Designing an antibody Fv against a DUF504 protein

A surface that mixes charged side chains, exposed hydrophobic groups and open backbone poses a chemical problem: a binder must cover the greasy parts without leaving buried polar groups unpaired. This site, on the strands and loops of a DUF504 domain-containing protein from Pyrodictiaceae, is such a surface. All structures, and all judgments of whether binding rises, falls or holds, are computed rather than measured.

Target: MCTRVIVGRKRGVIEEQLRRIIYGNKCLNCTILVVDRARTVGYREIPASVIVKVTQSYLVLKDGTIIPLHRILCIKDERGNIIWKR

Starting Fv: VH: QVQLVQSGAEVKKPGSSVKVSCKASGGTSKFPIDSWVRQAPGQGLEWMGGILPVLGRANYAQKFQGRVTITADESTSTAYMELSSLRSEDTAVYYCARHLPIKKGETSYQTDGLGIWGQGTTVTVSS VL: QSALTQPASVSASPGQSITISCTGTSSDVGNLDYASWYQQHPGKAPKLLIFDVSNRPSGVSHRFSGSKSGNTASLTISGLQAEDEADYYCASPLSDDKLVFGTGTKVTVL

In silico complex, binder last:
Amino acid sequence: MCTRVIVGRKRGVIEEQLRRIIYGNKCLNCTILVVDRARTVGYREIPASVIVKVTQSYLVLKDGTIIPLHRILCIKDERGNIIWKR
Amino acid sequence: QVQLVQSGAEVKKPGSSVKVSCKASGGTSKFPIDSWVRQAPGQGLEWMGGILPVLGRANYAQKFQGRVTITADESTSTAYMELSSLRSEDTAVYYCARHLPIKKGETSYQTDGLGIWGQGTTVTVSS
Amino acid sequence: QSALTQPASVSASPGQSITISCTGTSSDVGNLDYASWYQQHPGKAPKLLIFDVSNRPSGVSHRFSGSKSGNTASLTISGLQAEDEADYYCASPLSDDKLVFGTGTKVTVL
């Protein structure tokens, strides 16, 4: 018996979430929190709209900046709901 | 545009604890970071600690490690600072302050600058 | 024994310029690339004047400017006015993401 299981959303692979946001247009105004080791406070907020590519290892931003996926801490939608959290 | 409103003045006995609240209203930052700073009468500013509420991640000045607990409730936009084992030298005005974000290109960064301050909460510790 | 030392006081007449120094006294302070400055009038909360060494937040007068050299950050107040009489604090992150405030400087307008 082949059943499509509808699994409740759970915290899972960040790449899958990013692909839904970027390629699936699932959250046009999501904001992504990343670790930024260049600053002592160490956090950067990235609008989903500036991400142009998602790979298994990193994001690419419009300005060519590369951000490894392991630096992503949290994703919020425009209402502030947590879509994903490490 | 952001306002930080703190709980009212407190008078405490030595050995007790105090918990000061700081409620934010306004603002559009998705991942705010808050700090707590105190000032004893006639003295300078003293950083106590800070918090990134979305992660529950708090950082404390060494002087207060073990006596201070900083927490936040993101659903109510309220941060808390609790100081235990109070002594007379803990008599001070206690401030919450929000870190200033800056935009760099199309991304934004939290800075180490404390851009918005609450009105302060006077805590008096006396026998 | 704060990691950031400031002069206790500075005085000048209206219209003059003053400079307040903020000197790192330990290796934990690093290079002060993220130094900030605050003004505090009696009985009031501090106000951010300068962040990241030299940047003014919106609404802060261009009479306030910041700089650094070596392990010393500086705040300059040009065209000194009576309302500039206040306490001034520098602050900097440490290498472990903690903040520290300087010892404070009382500015007196003569």

Numbering is sequential along each chain. Binder residues are marked heavy-chain or light-chain, and all others belong to the target. Each mutant is built from and compared with the current lead, initially the starting Fv.

Would you expect heavy-chain Y109M with light-chain D52I to help engagement? The tyrosine touches target Asp36, Arg39 and Arg44, hydrogen bonding to the last, while the aspartate forms a salt bridge with Arg39. No, the pair should greatly hinder it. No reliable pose emerges, so blaming the removal of two arginine partners is only an inference.

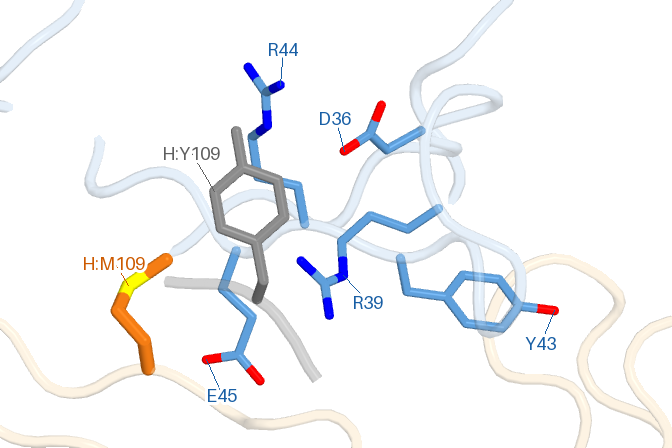
Heavy-chain Y109M, laid onto the earlier pose, with the old side chain gray, the new one orange and target residues including Asp36, Arg39 and Arg44 blue. Throughout, dashed lines are the polar contacts of just the one model drawn; the text follows the consensus of the predictions, so the two can differ.

How does heavy-chain S108I compare with the current lead? This CDR-H3 serine pairs backbone to backbone with Glu45. The mutant is predicted to bind better and becomes the current lead. Isoleucine keeps the pairing and also rests against Glu45, which probably outweighs a few contacts lost elsewhere.

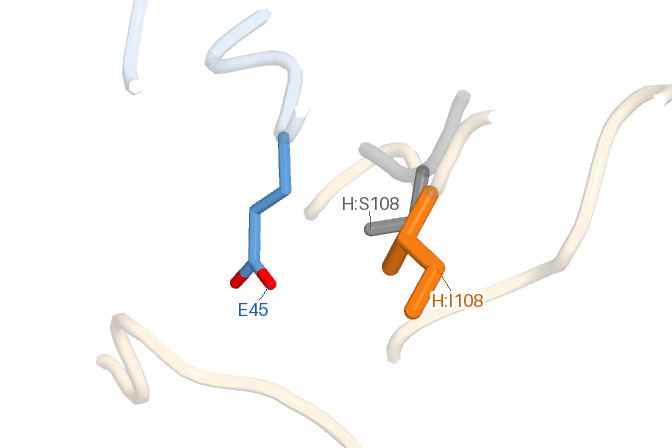
Heavy-chain S108I beside target Glu45.

What does heavy-chain L52D do to binding? This CDR-H2 leucine lies against Tyr43. The edit severely impairs predicted binding. The complex cannot be modelled with confidence, but a carboxylate is costly to strip of water and probably makes a poor cover for an aromatic ring.

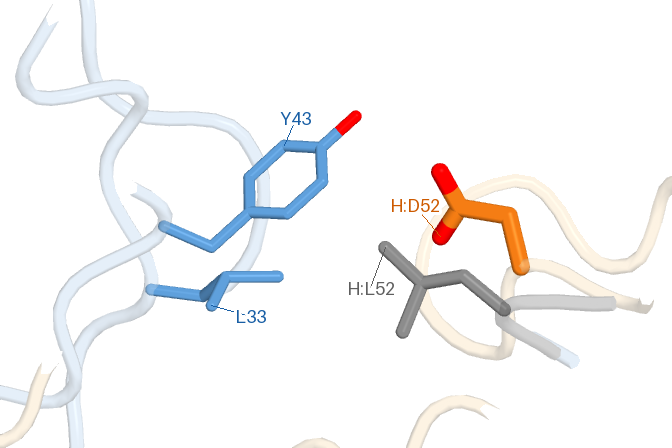
Heavy-chain L52D, laid onto the earlier pose, near target Leu33 and Tyr43.

Does heavy-chain Y109Q with light-chain D97L damage the interface? In the current lead, the tyrosine touches and hydrogen bonds to Arg44, and the CDR-L3 aspartate does likewise with Thr40. No, predicted binding benefits greatly, and both edits join the current lead. Glutamine meets Arg39 and hydrogen bonds to the Tyr43 backbone, while leucine only grazes Val41 and Tyr43. Heavy-chain Arg57 also gains a bond to Tyr43. Better anchoring around that residue may explain the gain, though neither edit can claim it alone.

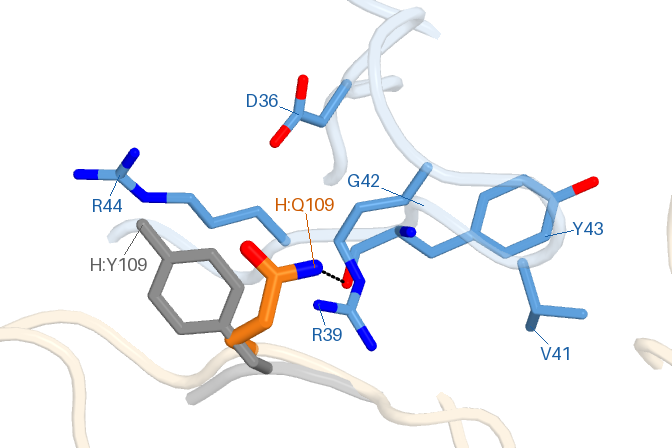
Heavy-chain Y109Q among target Asp36, Arg39, Tyr43 and Arg44.

Does heavy-chain F31N with light-chain D52G lose affinity? The CDR-H1 phenylalanine covers Thr31, Ile32, Leu33, Glu45, Cys74 and Lys76, and the aspartate pairs with Arg39. Yes, predicted affinity drops sharply. Asparagine reaches only Leu33 and Glu45, and glycine makes no lasting contact. Both the uncovered patch and the missing salt bridge may contribute.

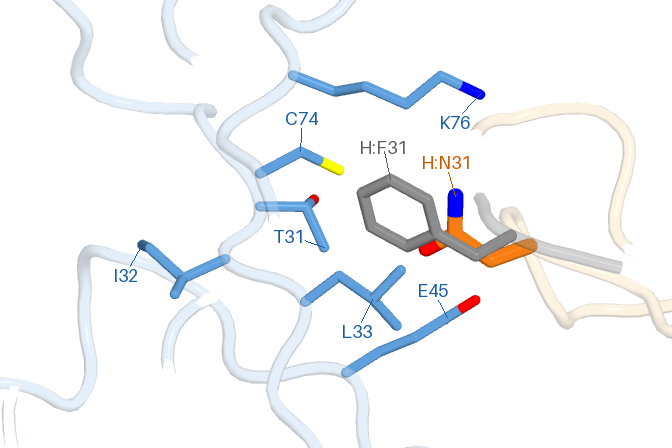
Heavy-chain F31N with target Thr31, Ile32, Leu33, Glu45, Cys74 and Lys76.

Should heavy-chain R57K with light-chain N31G help the binder engage? The arginine hydrogen bonds to Tyr43 and the asparagine to Thr40. No, modelled engagement seems unaffected, and the current lead stays. Lysine keeps the Tyr43 bond, while glycine lets go of Thr40, suggesting that the latter bond is dispensable.

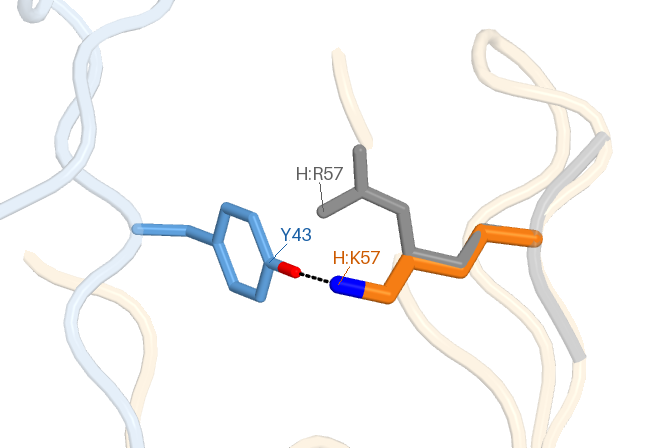
Heavy-chain R57K beside target Tyr43.

How does heavy-chain I108D/T111Q measure up in affinity? The isoleucine lies against Glu45 and pairs with its backbone, while the threonine just brushes Arg39 and Val41. The mutant is predicted to fall far short of the current lead. There is no trustworthy pose to inspect, but repulsion between the new aspartate and Glu45 is one plausible cause.

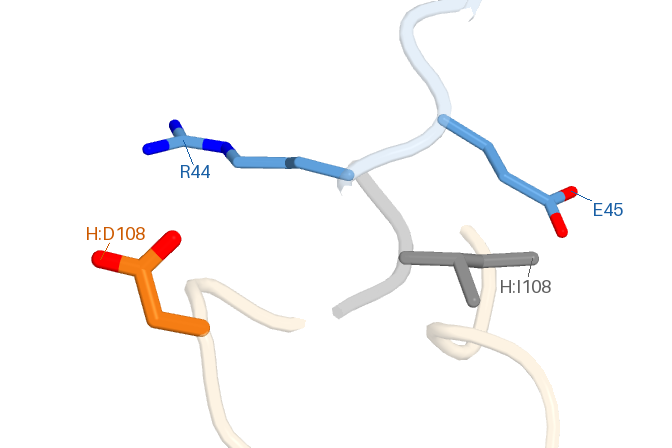
Heavy-chain I108D, laid onto the earlier pose, near target Arg44 and Glu45.

What effect does light-chain Y34E have? This CDR-L1 tyrosine hydrogen bonds to the Ala38 backbone and leans on Arg39. Computed binding is essentially unchanged, and the edit is not kept. Glutamate forms a salt bridge with Arg39 and hydrogen bonds to Thr40, but heavy-chain Asp112 and light-chain Asn31 lose their respective links to those residues. The target loop seems simply to exchange partners.

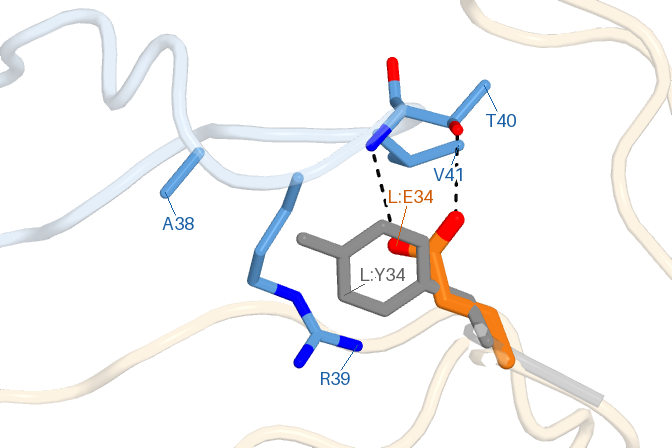
Light-chain Y34E with target Ala38, Arg39, Thr40 and Val41.

Does heavy-chain F31W/I108V harm the interface? The phenylalanine covers the patch around Leu33 and makes a backbone hydrogen bond to Glu45, which the isoleucine also contacts. Yes, binding is expected to suffer. Valine preserves the isoleucine's contacts, and tryptophan covers the same patch but loses the backbone bond. The larger ring may displace its loop, although the two edits are not separated.

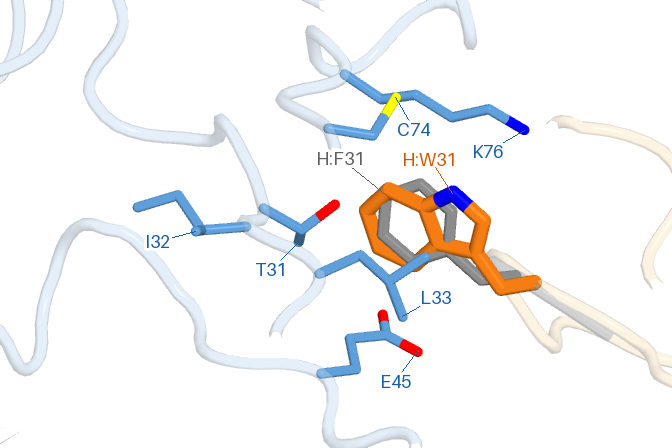
Heavy-chain F31W near target Thr31, Leu33, Glu45, Cys74 and Lys76.

Is affinity lost with heavy-chain F31L and light-chain L97I? The phenylalanine spans the Leu33 patch, whereas the light-chain leucine only skims Val41 and Tyr43. Yes, predicted affinity falls. The new heavy-chain leucine touches Leu33, Tyr43 and Glu45 but misses Thr31, Ile32, Cys74 and Lys76, and the isoleucine finds no stable partner. Reduced coverage is a likely contributor.

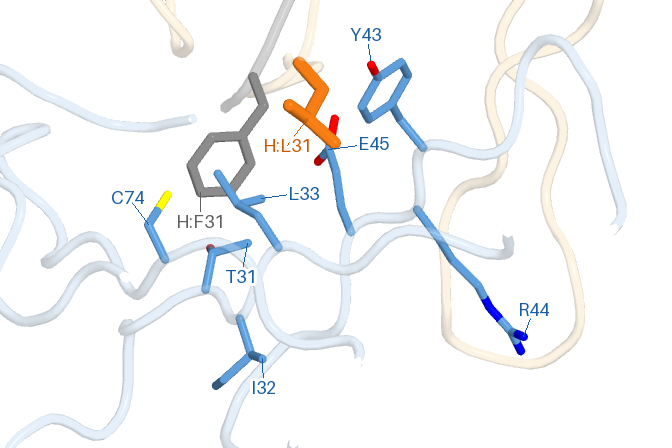
Heavy-chain F31L near target Thr31, Leu33, Tyr43, Glu45 and Cys74.

Would you expect light-chain P93R to aid engagement? This CDR-L3 proline sits against Thr40. No, it is predicted to hinder it. Arginine hydrogen bonds to the backbones of Arg39 and Val41, but brings its positive charge near Arg39, while light-chain Asn31 and light-chain Tyr34 lose hydrogen bonds. Those costs probably exceed the gain.

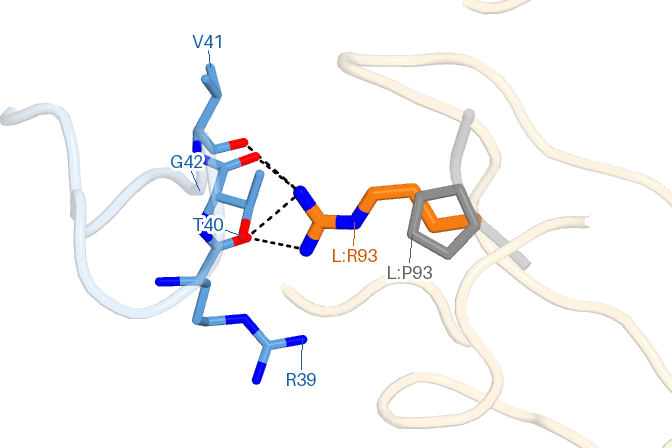
Light-chain P93R with target Arg39, Thr40, Val41 and Gly42.

Where does heavy-chain K30D/K104R stand against the current lead? The first lysine touches Thr31 and bonds through its backbone to Glu45 and Lys76, and the second lies against Arg44. It falls short in computed affinity. Aspartate adds a hydrogen bond to Thr31 but sits near the like charge of Glu45. Arginine gains a salt bridge with Asp36 yet remains beside Arg44. Repulsion may outweigh the new bonds.

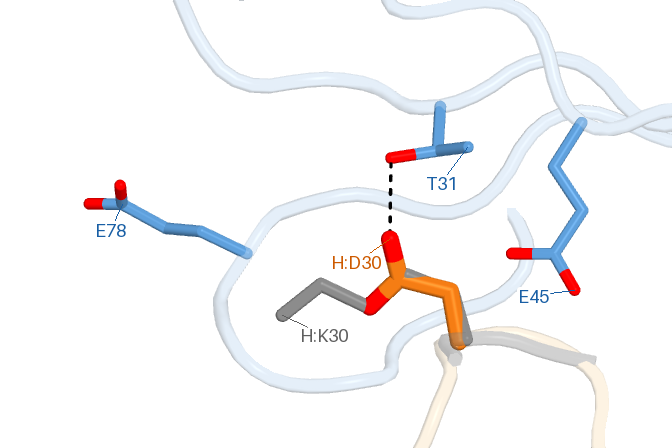
Heavy-chain K30D with target Thr31, Glu45 and Glu78.

What does heavy-chain F31L do by itself? The original ring reaches Thr31, Ile32, Cys74 and Lys76 as well as Leu33 and Glu45. The edit impairs predicted binding. Leucine retains only the last two partners, along with its backbone bond to Glu45. Hydrophobicity alone appears insufficient for a patch that suits the size and flat shape of phenylalanine.

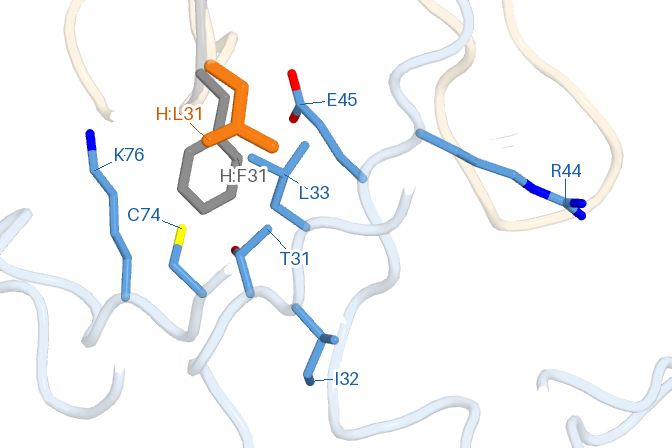
Heavy-chain F31L with target Thr31, Ile32, Leu33, Glu45, Cys74 and Lys76.

Does heavy-chain E106A damage the interface? This CDR-H3 glutamate touches Val50 in a target helix. No, binding is expected to hold, though the edit is not carried forward. Alanine still touches Val50, so the carboxylate probably contributes little.

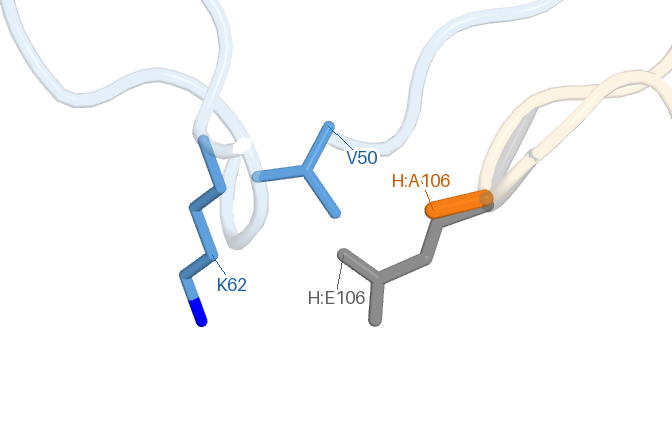
Heavy-chain E106A near target Val50 and Lys62.

Does heavy-chain F31L/T111V give up affinity? The phenylalanine covers the Leu33 patch, and the threonine lightly contacts Arg39 and Val41. Yes, modelled affinity declines. Leucine meets only Leu33 and Glu45, now without the backbone bond, and valine merely grazes Arg37 and Val41. The result resembles heavy-chain F31L alone, suggesting that valine offers no rescue.

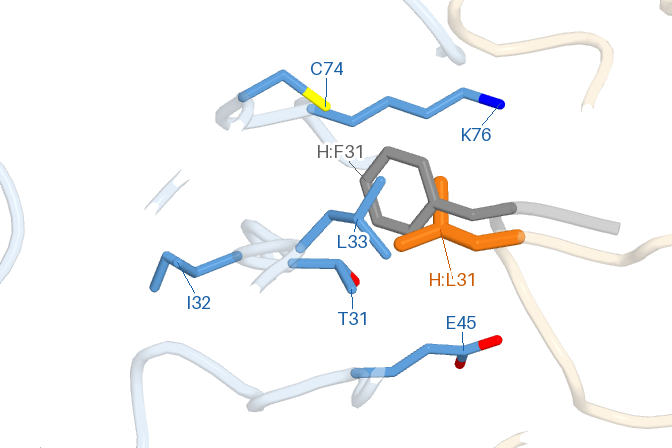
Heavy-chain F31L amid target Thr31, Leu33, Glu45, Cys74 and Lys76.

Should heavy-chain Q110L improve engagement? This CDR-H3 glutamine lies against Tyr43, pairs with its backbone and hydrogen bonds to Glu45. No, predicted engagement is about the same, and the current lead stays. Leucine keeps the backbone pairing and rests on both residues, so packing may compensate for the lost hydrogen bond.

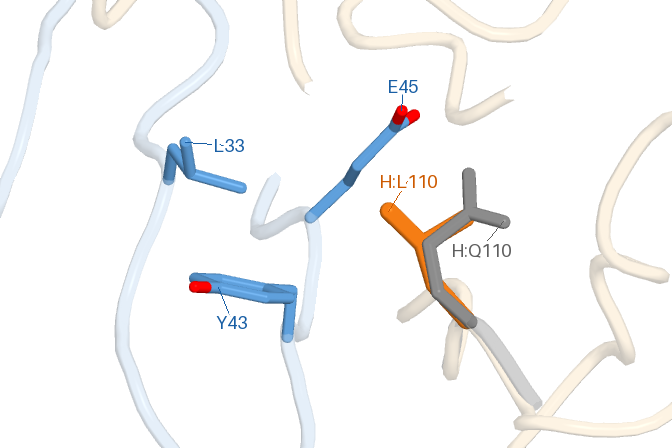
Heavy-chain Q110L with target Leu33, Tyr43 and Glu45.

How does heavy-chain I33V/Q109Y compare with the current lead? The isoleucine touches Tyr43, while the glutamine contacts Arg39 and bonds to the Tyr43 backbone. The mutant falls short in predicted affinity. Valine still touches Tyr43, but the restored tyrosine turns to Asp36 and Arg44, giving up the backbone bond. This fits a useful role for glutamine, though the smaller valine may share the blame.

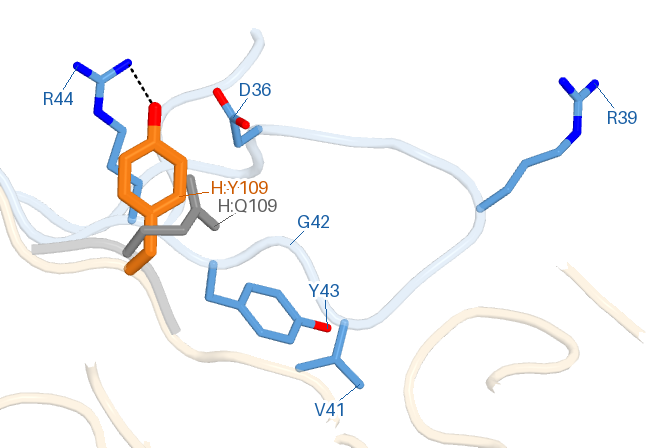
Heavy-chain Q109Y among target Asp36, Arg39, Tyr43 and Arg44.

The best design overall carries heavy-chain S108I/Y109Q and light-chain D97L, and is predicted to bind far better than the starting Fv.

Final Fv: VH: QVQLVQSGAEVKKPGSSVKVSCKASGGTSKFPIDSWVRQAPGQGLEWMGGILPVLGRANYAQKFQGRVTITADESTSTAYMELSSLRSEDTAVYYCARHLPIKKGETIQQTDGLGIWGQGTTVTVSS VL: QSALTQPASVSASPGQSITISCTGTSSDVGNLDYASWYQQHPGKAPKLLIFDVSNRPSGVSHRFSGSKSGNTASLTISGLQAEDEADYYCASPLSDLKLVFGTGTKVTVL

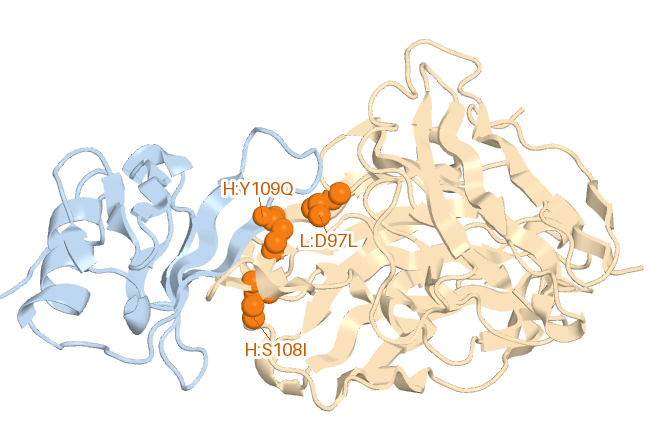
The whole final complex, with the target pale blue, the binder pale orange and side chains that differ from the start as orange spheres.

The predictions favor phenylalanine at heavy-chain 31, spread across the Leu33 patch, and a nonpolar residue such as leucine at heavy-chain 52 against Tyr43. They favor a CDR-H3 backbone paired with Tyr43 and Glu45, with isoleucine at heavy-chain 108 adding packing. Glutamine at heavy-chain 109, bonded to the target backbone, is favored in combination with leucine at light-chain 97. An acidic partner for Arg39 at light-chain 52 seems worth keeping, although it is never changed alone.

There is more latitude at heavy-chain 57, 106 and 110 and light-chain 31 and 34, where the replacements tried leave predicted binding about level. The predictions argue against resizing the ring at heavy-chain 31, putting a charge in place of the leucine against Tyr43, or introducing like charges beside Glu45 or Arg39, even when new hydrogen bonds come with them.